The starting design is a 79-residue minibinder that lays one strand and two helices against pseudoazurin, a bacterial copper protein that carries electrons.

Target sequence: MVFSPMVVHINPGDSVHFVATDKGHGIAQIDGMLPKGATPIAGADNVDHTIKFTKQGVYGYQCIAHYGMGMVGLIVVGKPVNEAEAKQAMNSAPFFAKNRLEKAFAQLNK

Starting design: GREIEVDERGSGESVEAYMRAFRRALEEAEGSSLEEVREAIEEFLADVERDLSPRDVREFKARMRAELANNPAYPPLAQ

Backbone model:
Amino acid sequence: MVFSPMVVHINPGDSVHFVATDKGHGIAQIDGMLPKGATPIAGADNVDHTIKFTKQGVYGYQCIAHYGMGMVGLIVVGKPVNEAEAKQAMNSAPFFAKNRLEKAFAQLNK
Amino acid sequence: GREIEVDERGSGESVEAYMRAFRRALEEAEGSSLEEVREAIEEFLADVERDLSPRDVREFKARMRAELANNPAYPPLAQ
């Protein structure tokens, strides 16, 4: 179970269009993994969603049904201004998801 | 603004798919404390119980316990 691509980089004012290619993948914000004052990511399963992003930072999100399997994603909007807080938020994530998110953050710093 | 597509991929949930994720997690958990691994497994089981039929949950749990019992790092977790 995956979001493809798992990590995307966009600018403030850009949007992400989530395509329900397969069913059962409702999306939700990973708790604490968003910039201060930003609207949490949310979307029902089995339908496409378009979300516009205006606040700079790192947004970590999950498939509600497959978070425990590591079905997670990362959206970087402009500069990753909340990277330290986002990494700290991983400590509360399920073990499988934490590992993939750690790898995604490592790629941001290369 | 631009619009970037992200595909939500994966069809059907099977006991084997969860077992693969579980075995991978044990490999990636090398060096983690026993307590940290136990807590992660408990959260994984909650997702399994939510997503699978009762029959498939029982099959998954039996297979998971066998995996833990056969791993030298995690015998206490097999109980």
């Amino acid at each position: 179970m995956v979001f493809s691509p798992m990590v995307v980089h966009i600018n403030p004012g850009d949007s992400v269009h989530f395509v329900a290619t397969d069913k059962g993948h409702g999306i939700a914000q990973i708790d604490g993994m968003l910039p201060k004052g930003a609207t949490p990511i949310a979307g029902a399963d089995n339908v496409d969603h378009t979300i516009k992003f205006t606040k700079q930072g790192v947004y970590g999100y999950q498939c509600i049904a497959h978070y425990g399997m590591g079905m997670v994603g990362l959206i970087v909007v402009g500069k990753p201004v909340n990277e330290a807080e986002a990494k700290q938020a991983m400590n509360s994530a399920p073990f499988f998801a934490k590992n993939r998110l750690e790898k995604a953050f490592a790629q941001l710093n290369k | 603004g631009r619009e970037i597509e992200v595909d939500e991929r994966g069809s059907g949930e099977s006991v084997e798919a969860y077992m693969r994720a579980f075995r991978r997690a044990l490999e990636e958990a090398e060096g983690s404390s026993l307590e940290e691994v136990r807590e992660a497994i408990e959260e994984f089981l909650a997702d399994v119980e939510r997503d699978l039929s009762p029959r498939d949950v029982r099959e998954f749990k039996a297979r998971m316990r066998a995996e833990l019992a056969n791993n030298p790092a995690y015998p206490p977790l097999a109980q």

The binder's strand pairs its backbone with target S15, H17 and V19 on one side and target V2 and S4 on the other, while binder I4, V6 and E8 rest on mostly nonpolar side chains. The helices cover a hydrophobic patch formed by target M69, F95 and F96. All structures and binding outcomes here are computed predictions, not laboratory measurements. Swaps always name binder residues and are made on the best design so far.

Problem: Does G12S + E36Q + D47V damage the interface?

Solution: No, it likely benefits binding greatly. Binder D47 only grazed target G68, whereas valine rests on target M69. Q36 gives up a salt bridge to target K98 to lie against target F95, and S12 hydrogen-bonds to the backbone of target K23. Removing acids beside a hydrophobic patch plausibly helps, though no swap can be credited alone. All three carry forward.

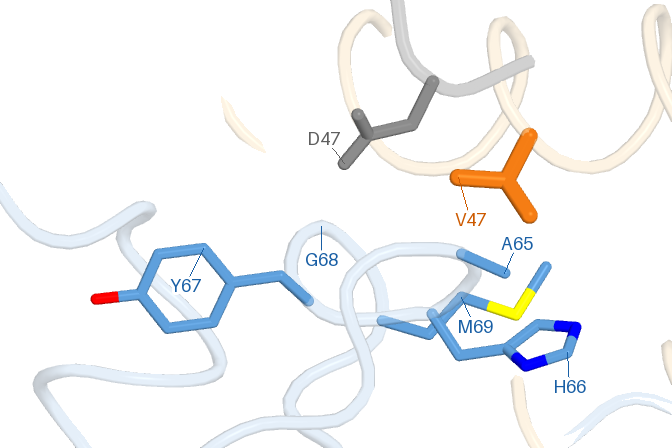
D47V beside target G68 and M69, with the old side chain gray, the new one orange and target residues blue. The close-ups each come from a single predicted structure, whose polar contacts are dashed; the description keeps to bonds found in a majority of the models.

Problem: Tighter or looser binding after E8L + G10M + F44T?

Solution: Neither, really, in the prediction. Binder L8 keeps its backbone pairing and reaches target F18 and M71. M10 meets target M1 but loses the hydrogen bond to target H25, and the smaller T44 leaves target F96. Gains and losses may cancel. The swaps are not kept.

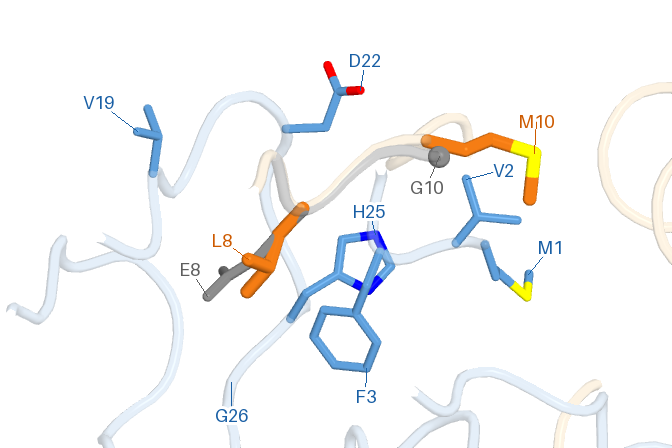
E8L and G10M near target M1, F3, D22 and H25.

Problem: Should I expect E5D + R9V to boost binding?

Solution: Yes, a boost is likely. Binder E5 simply leaned on target H17, while the shorter aspartate hydrogen-bonds to it. V9 adds side-chain contact with target V2 and backbone pairing with target M1. Branched valine favors extended backbones, so it may steady the strand. Both swaps carry forward.

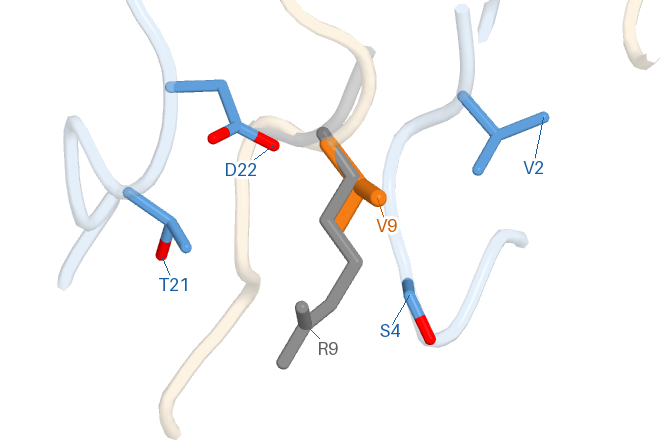
R9V near target V2, S4 and T21.

Problem: Can you tell whether R2K + V6A damages the interface?

Solution: Yes, binding likely suffers badly. Binder V6 sat among target F3, V16 and F18, but alanine reaches only F3 and loses its backbone pairing. The binder shifts, with K2 leaving target D14 to pair with target H17. Either swap could be unseating the strand, and neither is kept.

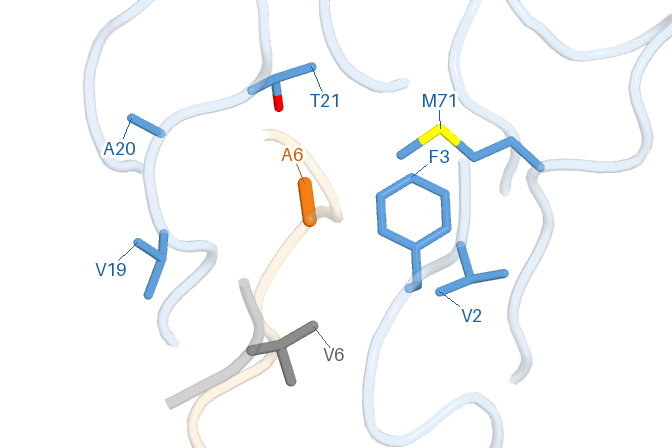
V6A near target F3 and V19, with the old binder laid onto the new pose.

Problem: Tighter or looser binding after E8P + A25L?

Solution: Looser, by prediction. Proline has no amide hydrogen to donate, and binder position 8 loses its backbone bonds to target V19 and D22. That probably outweighs the contact L25 adds with target M69. The pair is dropped.

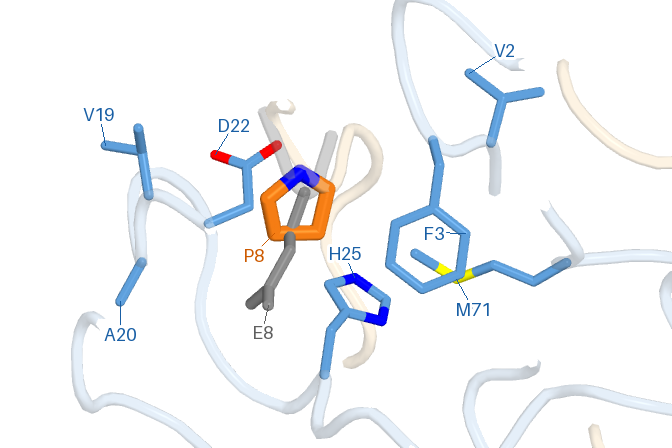
E8P near target F3, V19 and D22.

Problem: Should I expect D5N + A25R to boost binding?

Solution: Yes, a boost is predicted. Binder A25 touched only target F96. Arginine keeps that contact and hydrogen-bonds to the backbone of target M1 and M69, which may make up for approaching the positive target R100. N5 still lies on target H17 and V19, without the hydrogen bond. This becomes the best design so far.

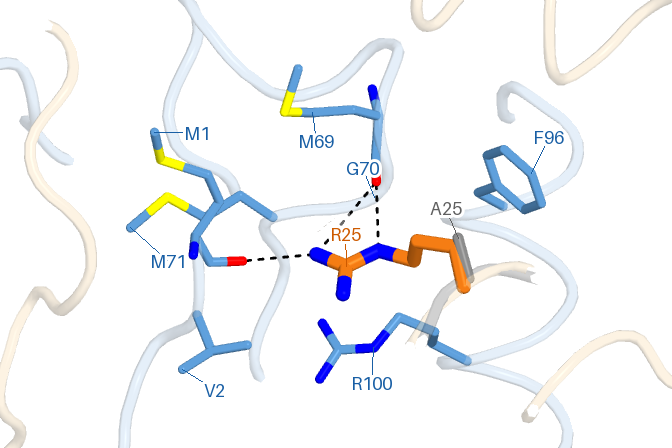
A25R among target M1, M69, F96 and R100.

Problem: Does E3Q + V6M + S12Q harm the interface?

Solution: Yes, binding likely suffers. The strand slides, so that binder M6 pairs with target V19 and D22, formerly the partners of binder E8. Q3 moves from target H17 to V19, and Q12 lets go of target K23. Methionine may be too long for valine's niche. The swaps are discarded.

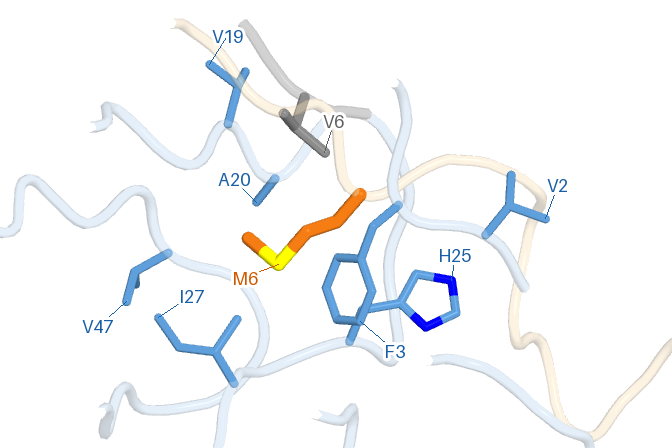
V6M near target F3, A20 and H25, with the old binder laid onto the new pose.

Problem: Tighter or looser binding after E28N + F44A?

Solution: Much looser, the prediction says. Neutral N28 cannot keep the binder's salt bridge to target R100. A44 still touches target M69 and F96, but a methyl group covers far less than an aromatic ring. Both losses may count, and the design is set aside.

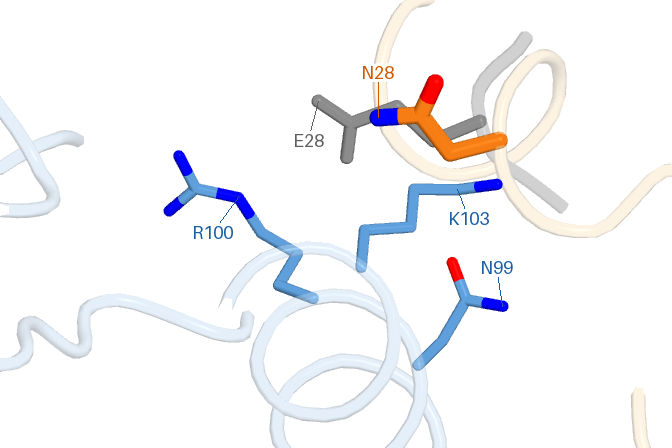
E28N beside target N99, R100 and K103.

Problem: Should I expect N5E + D7N to boost binding?

Solution: No, expect no change. Binder N7 makes the same hydrogen bonds to target S4 and T21 as aspartate did, suggesting that the charge is dispensable. E5 leaves target H17 but stays on V19. The best design so far stands.

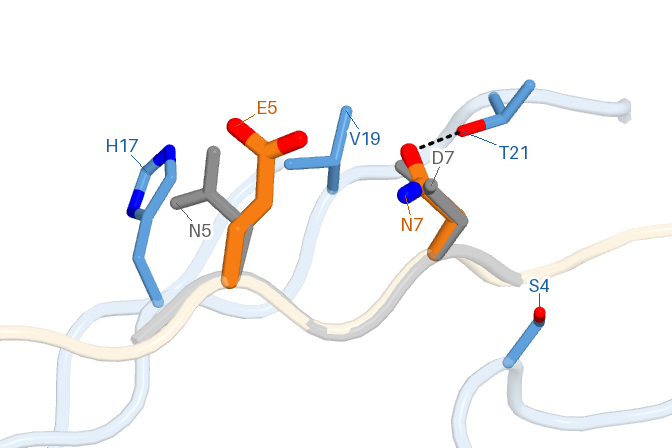
D7N and N5E near target S4, H17, V19 and T21.

Problem: Would G1A + R2A + S11E damage the interface?

Solution: Yes, predicted binding suffers greatly. Binder R2 formed a salt bridge with target D14 and a hydrogen bond to the backbone of target H9. Alanine can do neither, and the strand shifts, plausibly for want of that anchor. A1 hardly meets the target, and E11 gains contact with target D22. None is kept.

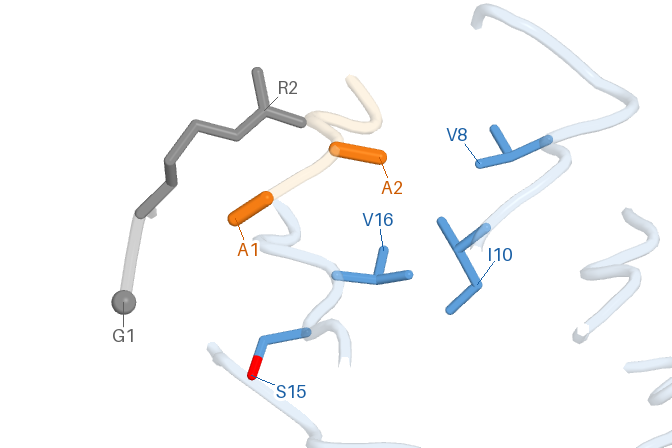
R2A and G1A near target V8, I10 and S15, with the old binder laid onto the new pose.

Problem: Tighter or looser binding after I41S + E43M?

Solution: Far looser, as modelled. Local contacts do not explain it, since binder position 41 still skims target F96 and position 43 still rests on target P94. Yet distant binder R2 loses target D14. Replacing isoleucine with a small polar residue may disturb the binder's own core. The pair is dropped.

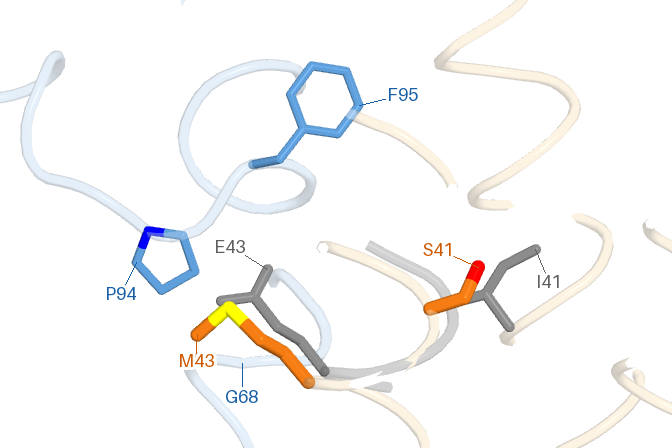
E43M and I41S near target G68, P94 and F95.

Problem: Should I expect S12Q + R24Q to boost binding?

Solution: No, expect about the same. Q24 removes a binder positive charge near target R100. Q12 trades hydrogen bonds with target K23 for one with target H66, while binder Y18 loses its own bond to that histidine. These changes may balance out, and they are not adopted.

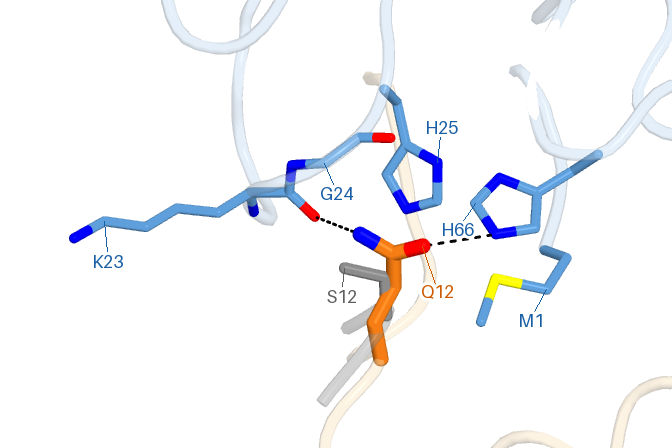
S12Q near target K23, G24 and H66.

Problem: Does E8P + R50K damage the interface?

Solution: Yes, binding likely suffers. Proline again breaks the backbone pairing with target V19 and D22. Binder R50 hydrogen-bonded to the backbone of target A65, whereas lysine finds no lasting partner. Both designs containing P8 decline, which points to the broken pairing without isolating it. Neither swap stays.

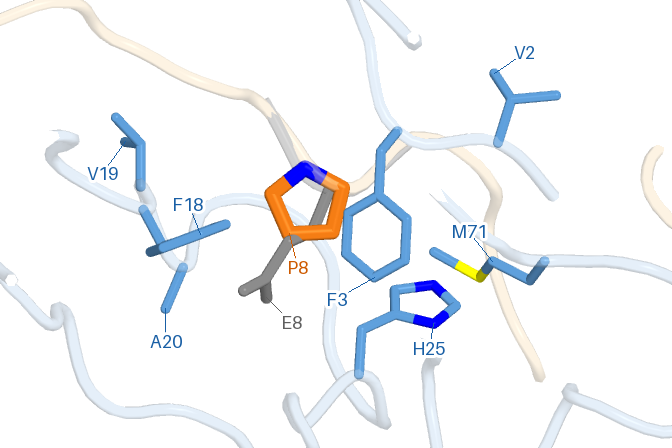
E8P near target F3, V19 and H25.

Problem: Tighter or looser binding after E8Q + A21H?

Solution: Much looser, by prediction, despite new hydrogen bonds. Binder Q8 keeps glutamate's contacts, and H21 bonds to the backbone of target M1 and M69. However, binder V9 loses its pairing with target M1, and binder S12 releases target K23. The bulky ring may crowd a spot sized for alanine, though the contacts leave the cause uncertain. The design is discarded.

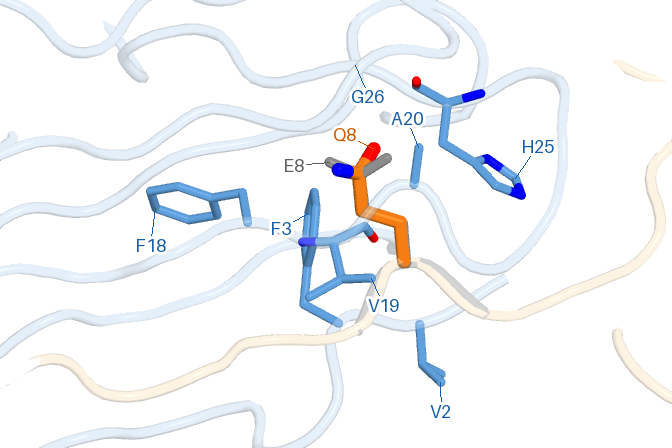
E8Q near target F3, V19 and H25.

Problem: Should I expect G10K + F44L + V47W to boost binding?

Solution: No, expect a steep decline. Binder K10 gains side-chain contacts but loses the backbone hydrogen bond to target H25. L44 no longer reaches target F96, and the large W47 moves off target M69 toward A65 and Y67. Poorer coverage of the hydrophobic patch and a disturbed loop are both plausible causes. Nothing carries forward.

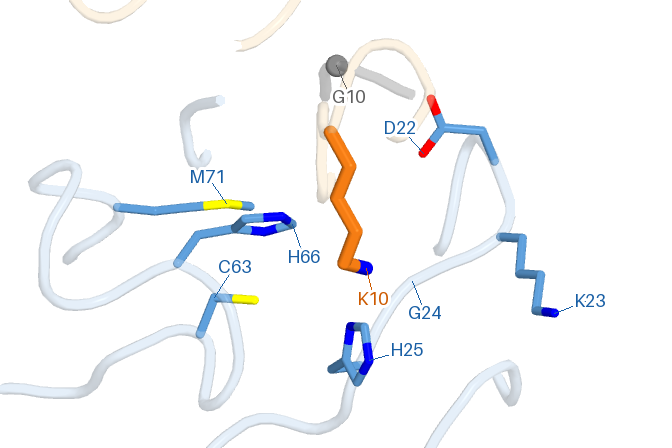
G10K among target D22, G24, H25, H66 and M71.

Problem: Would R25P + A40G damage the interface?

Solution: No, it likely benefits binding. Binder P25 stays on target F96, shedding both arginine's hydrogen bonds and its positive charge near target R100. G40 largely withdraws from target F95 and F96, while binder E43 gains a hydrogen bond to the backbone of target F95. The contacts explain the gain poorly; perhaps smaller residues let the helices settle better. Both swaps carry forward.

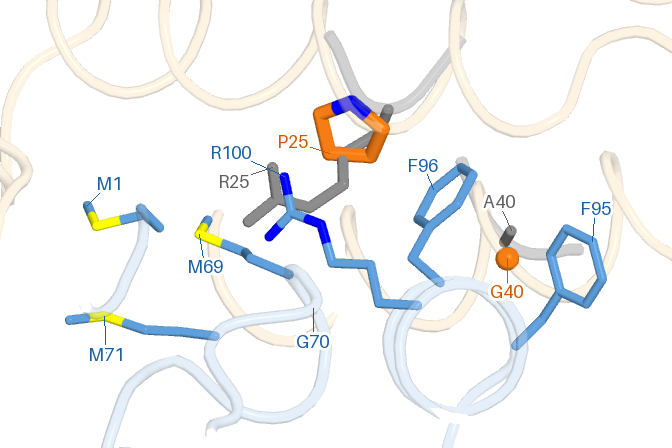
R25P and A40G near target M69, F95, F96 and R100.

Problem: Tighter or looser binding after E8Q + G10A + V47P?

Solution: Far looser, as computed. Binder Q8 keeps the same partners, but A10 loses the backbone hydrogen bond to target D22, and P47 leaves target G68. Proline may also distort the second helix. Since both designs with Q8 fall sharply, that swap cannot be cleared either. All are dropped.

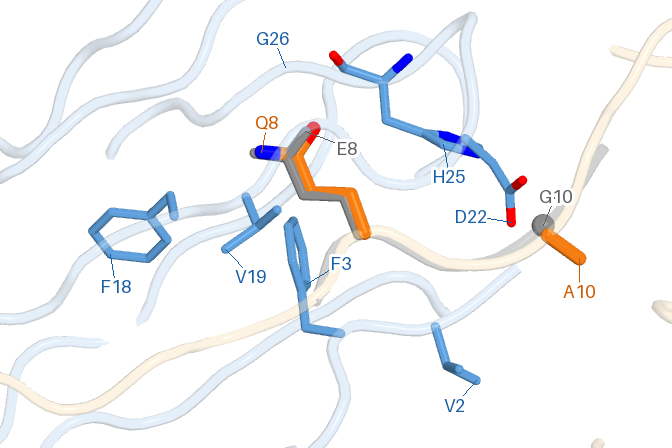
E8Q and G10A near target F3, V19, D22 and H25.

Problem: Should I expect R2K + V47D to boost binding?

Solution: No, expect a large decline. Binder K2 abandons target H9 and D14 for V8 and I10, and the neighboring strand residues change partners. D47 hydrogen-bonds to the backbone of target G68 and M69, but returns a charge to a nonpolar surface, where shedding water is probably costly. Neither is kept.

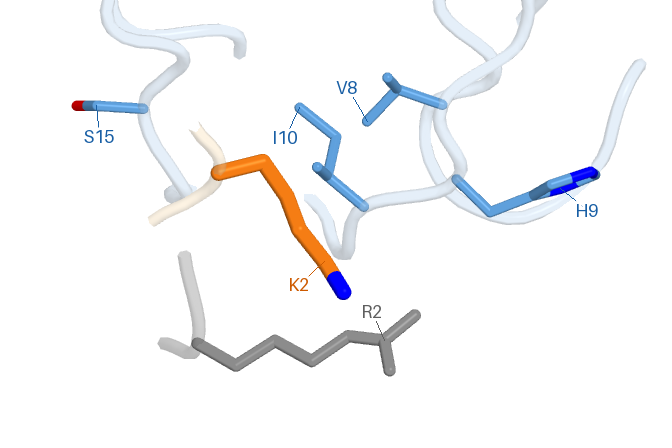
R2K near target V8, H9, I10 and S15, with the old binder laid onto the new pose.

Problem: Does R2K + E8M damage the interface?

Solution: Yes, binding likely suffers severely. Binder K2 holds its backbone bonds but loses the salt bridge to target D14 and the bond to target H9. M8 keeps its pairing and touches more of the target, including F18. Every design that replaces binder R2 falls sharply, so arginine's forked, hydrogen-bonding tip appears to matter beyond its charge, although it is never swapped alone. The best design so far is unchanged.

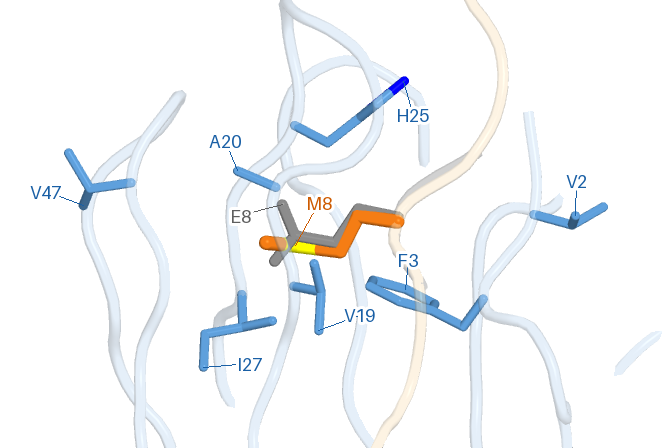
E8M near target F3, V19, A20 and H25.

The best design overall carries E5N + R9V + G12S + A25P + E36Q + A40G + D47V relative to the start. It is predicted to bind far better, with a confidently modelled interface.

Final design: GREINVDEVGSSESVEAYMRAFRRPLEEAEGSSLEQVREGIEEFLAVVERDLSPRDVREFKARMRAELANNPAYPPLAQ

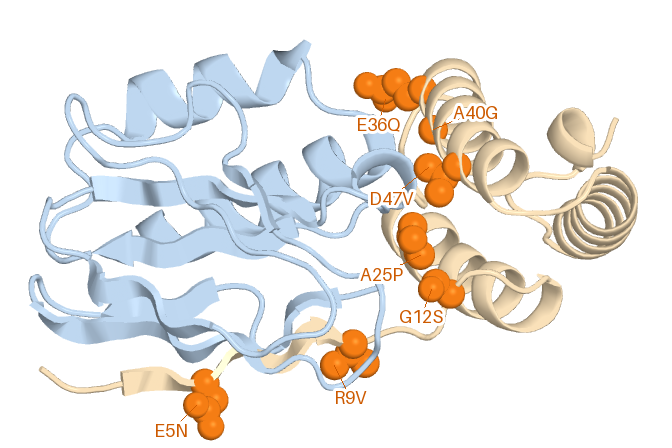
The final complex, with the target pale blue, the binder pale orange and side chains that differ from the start as orange spheres.

Against this target, the predictions favor a strand held in register, with backbone pairing intact from binder position 2 through 9. Most swaps come in groups, so individual roles are inferences. The favored strand has arginine at 2 for target D14 and H9, isoleucine at 4 on target I10, valine at 6 among target F3, V16 and F18, and valine at 9 on target V2. Binder positions 5 and 7 accept acids or amides. Glutamate at 8 and glycine at 10 are the safest choices, although leucine and methionine there are tolerated in one design.

On the helices, the predictions favor uncharged cover for target G68, M69, F95 and F96, supplied by binder V47, P25, Q36 and F44, though threonine passes at 44 in one combination. Charged side chains suit the rim, where binder E28 meets target R100 and binder R50 meets the backbone of target A65. The predictions argue against replacing binder R2, resizing V6, putting proline at 8, or putting an acid, proline or tryptophan at 47. They also suggest caution with bulk at 21 and polarity at 41. Added contacts tend not to pay when the strand slips to make them.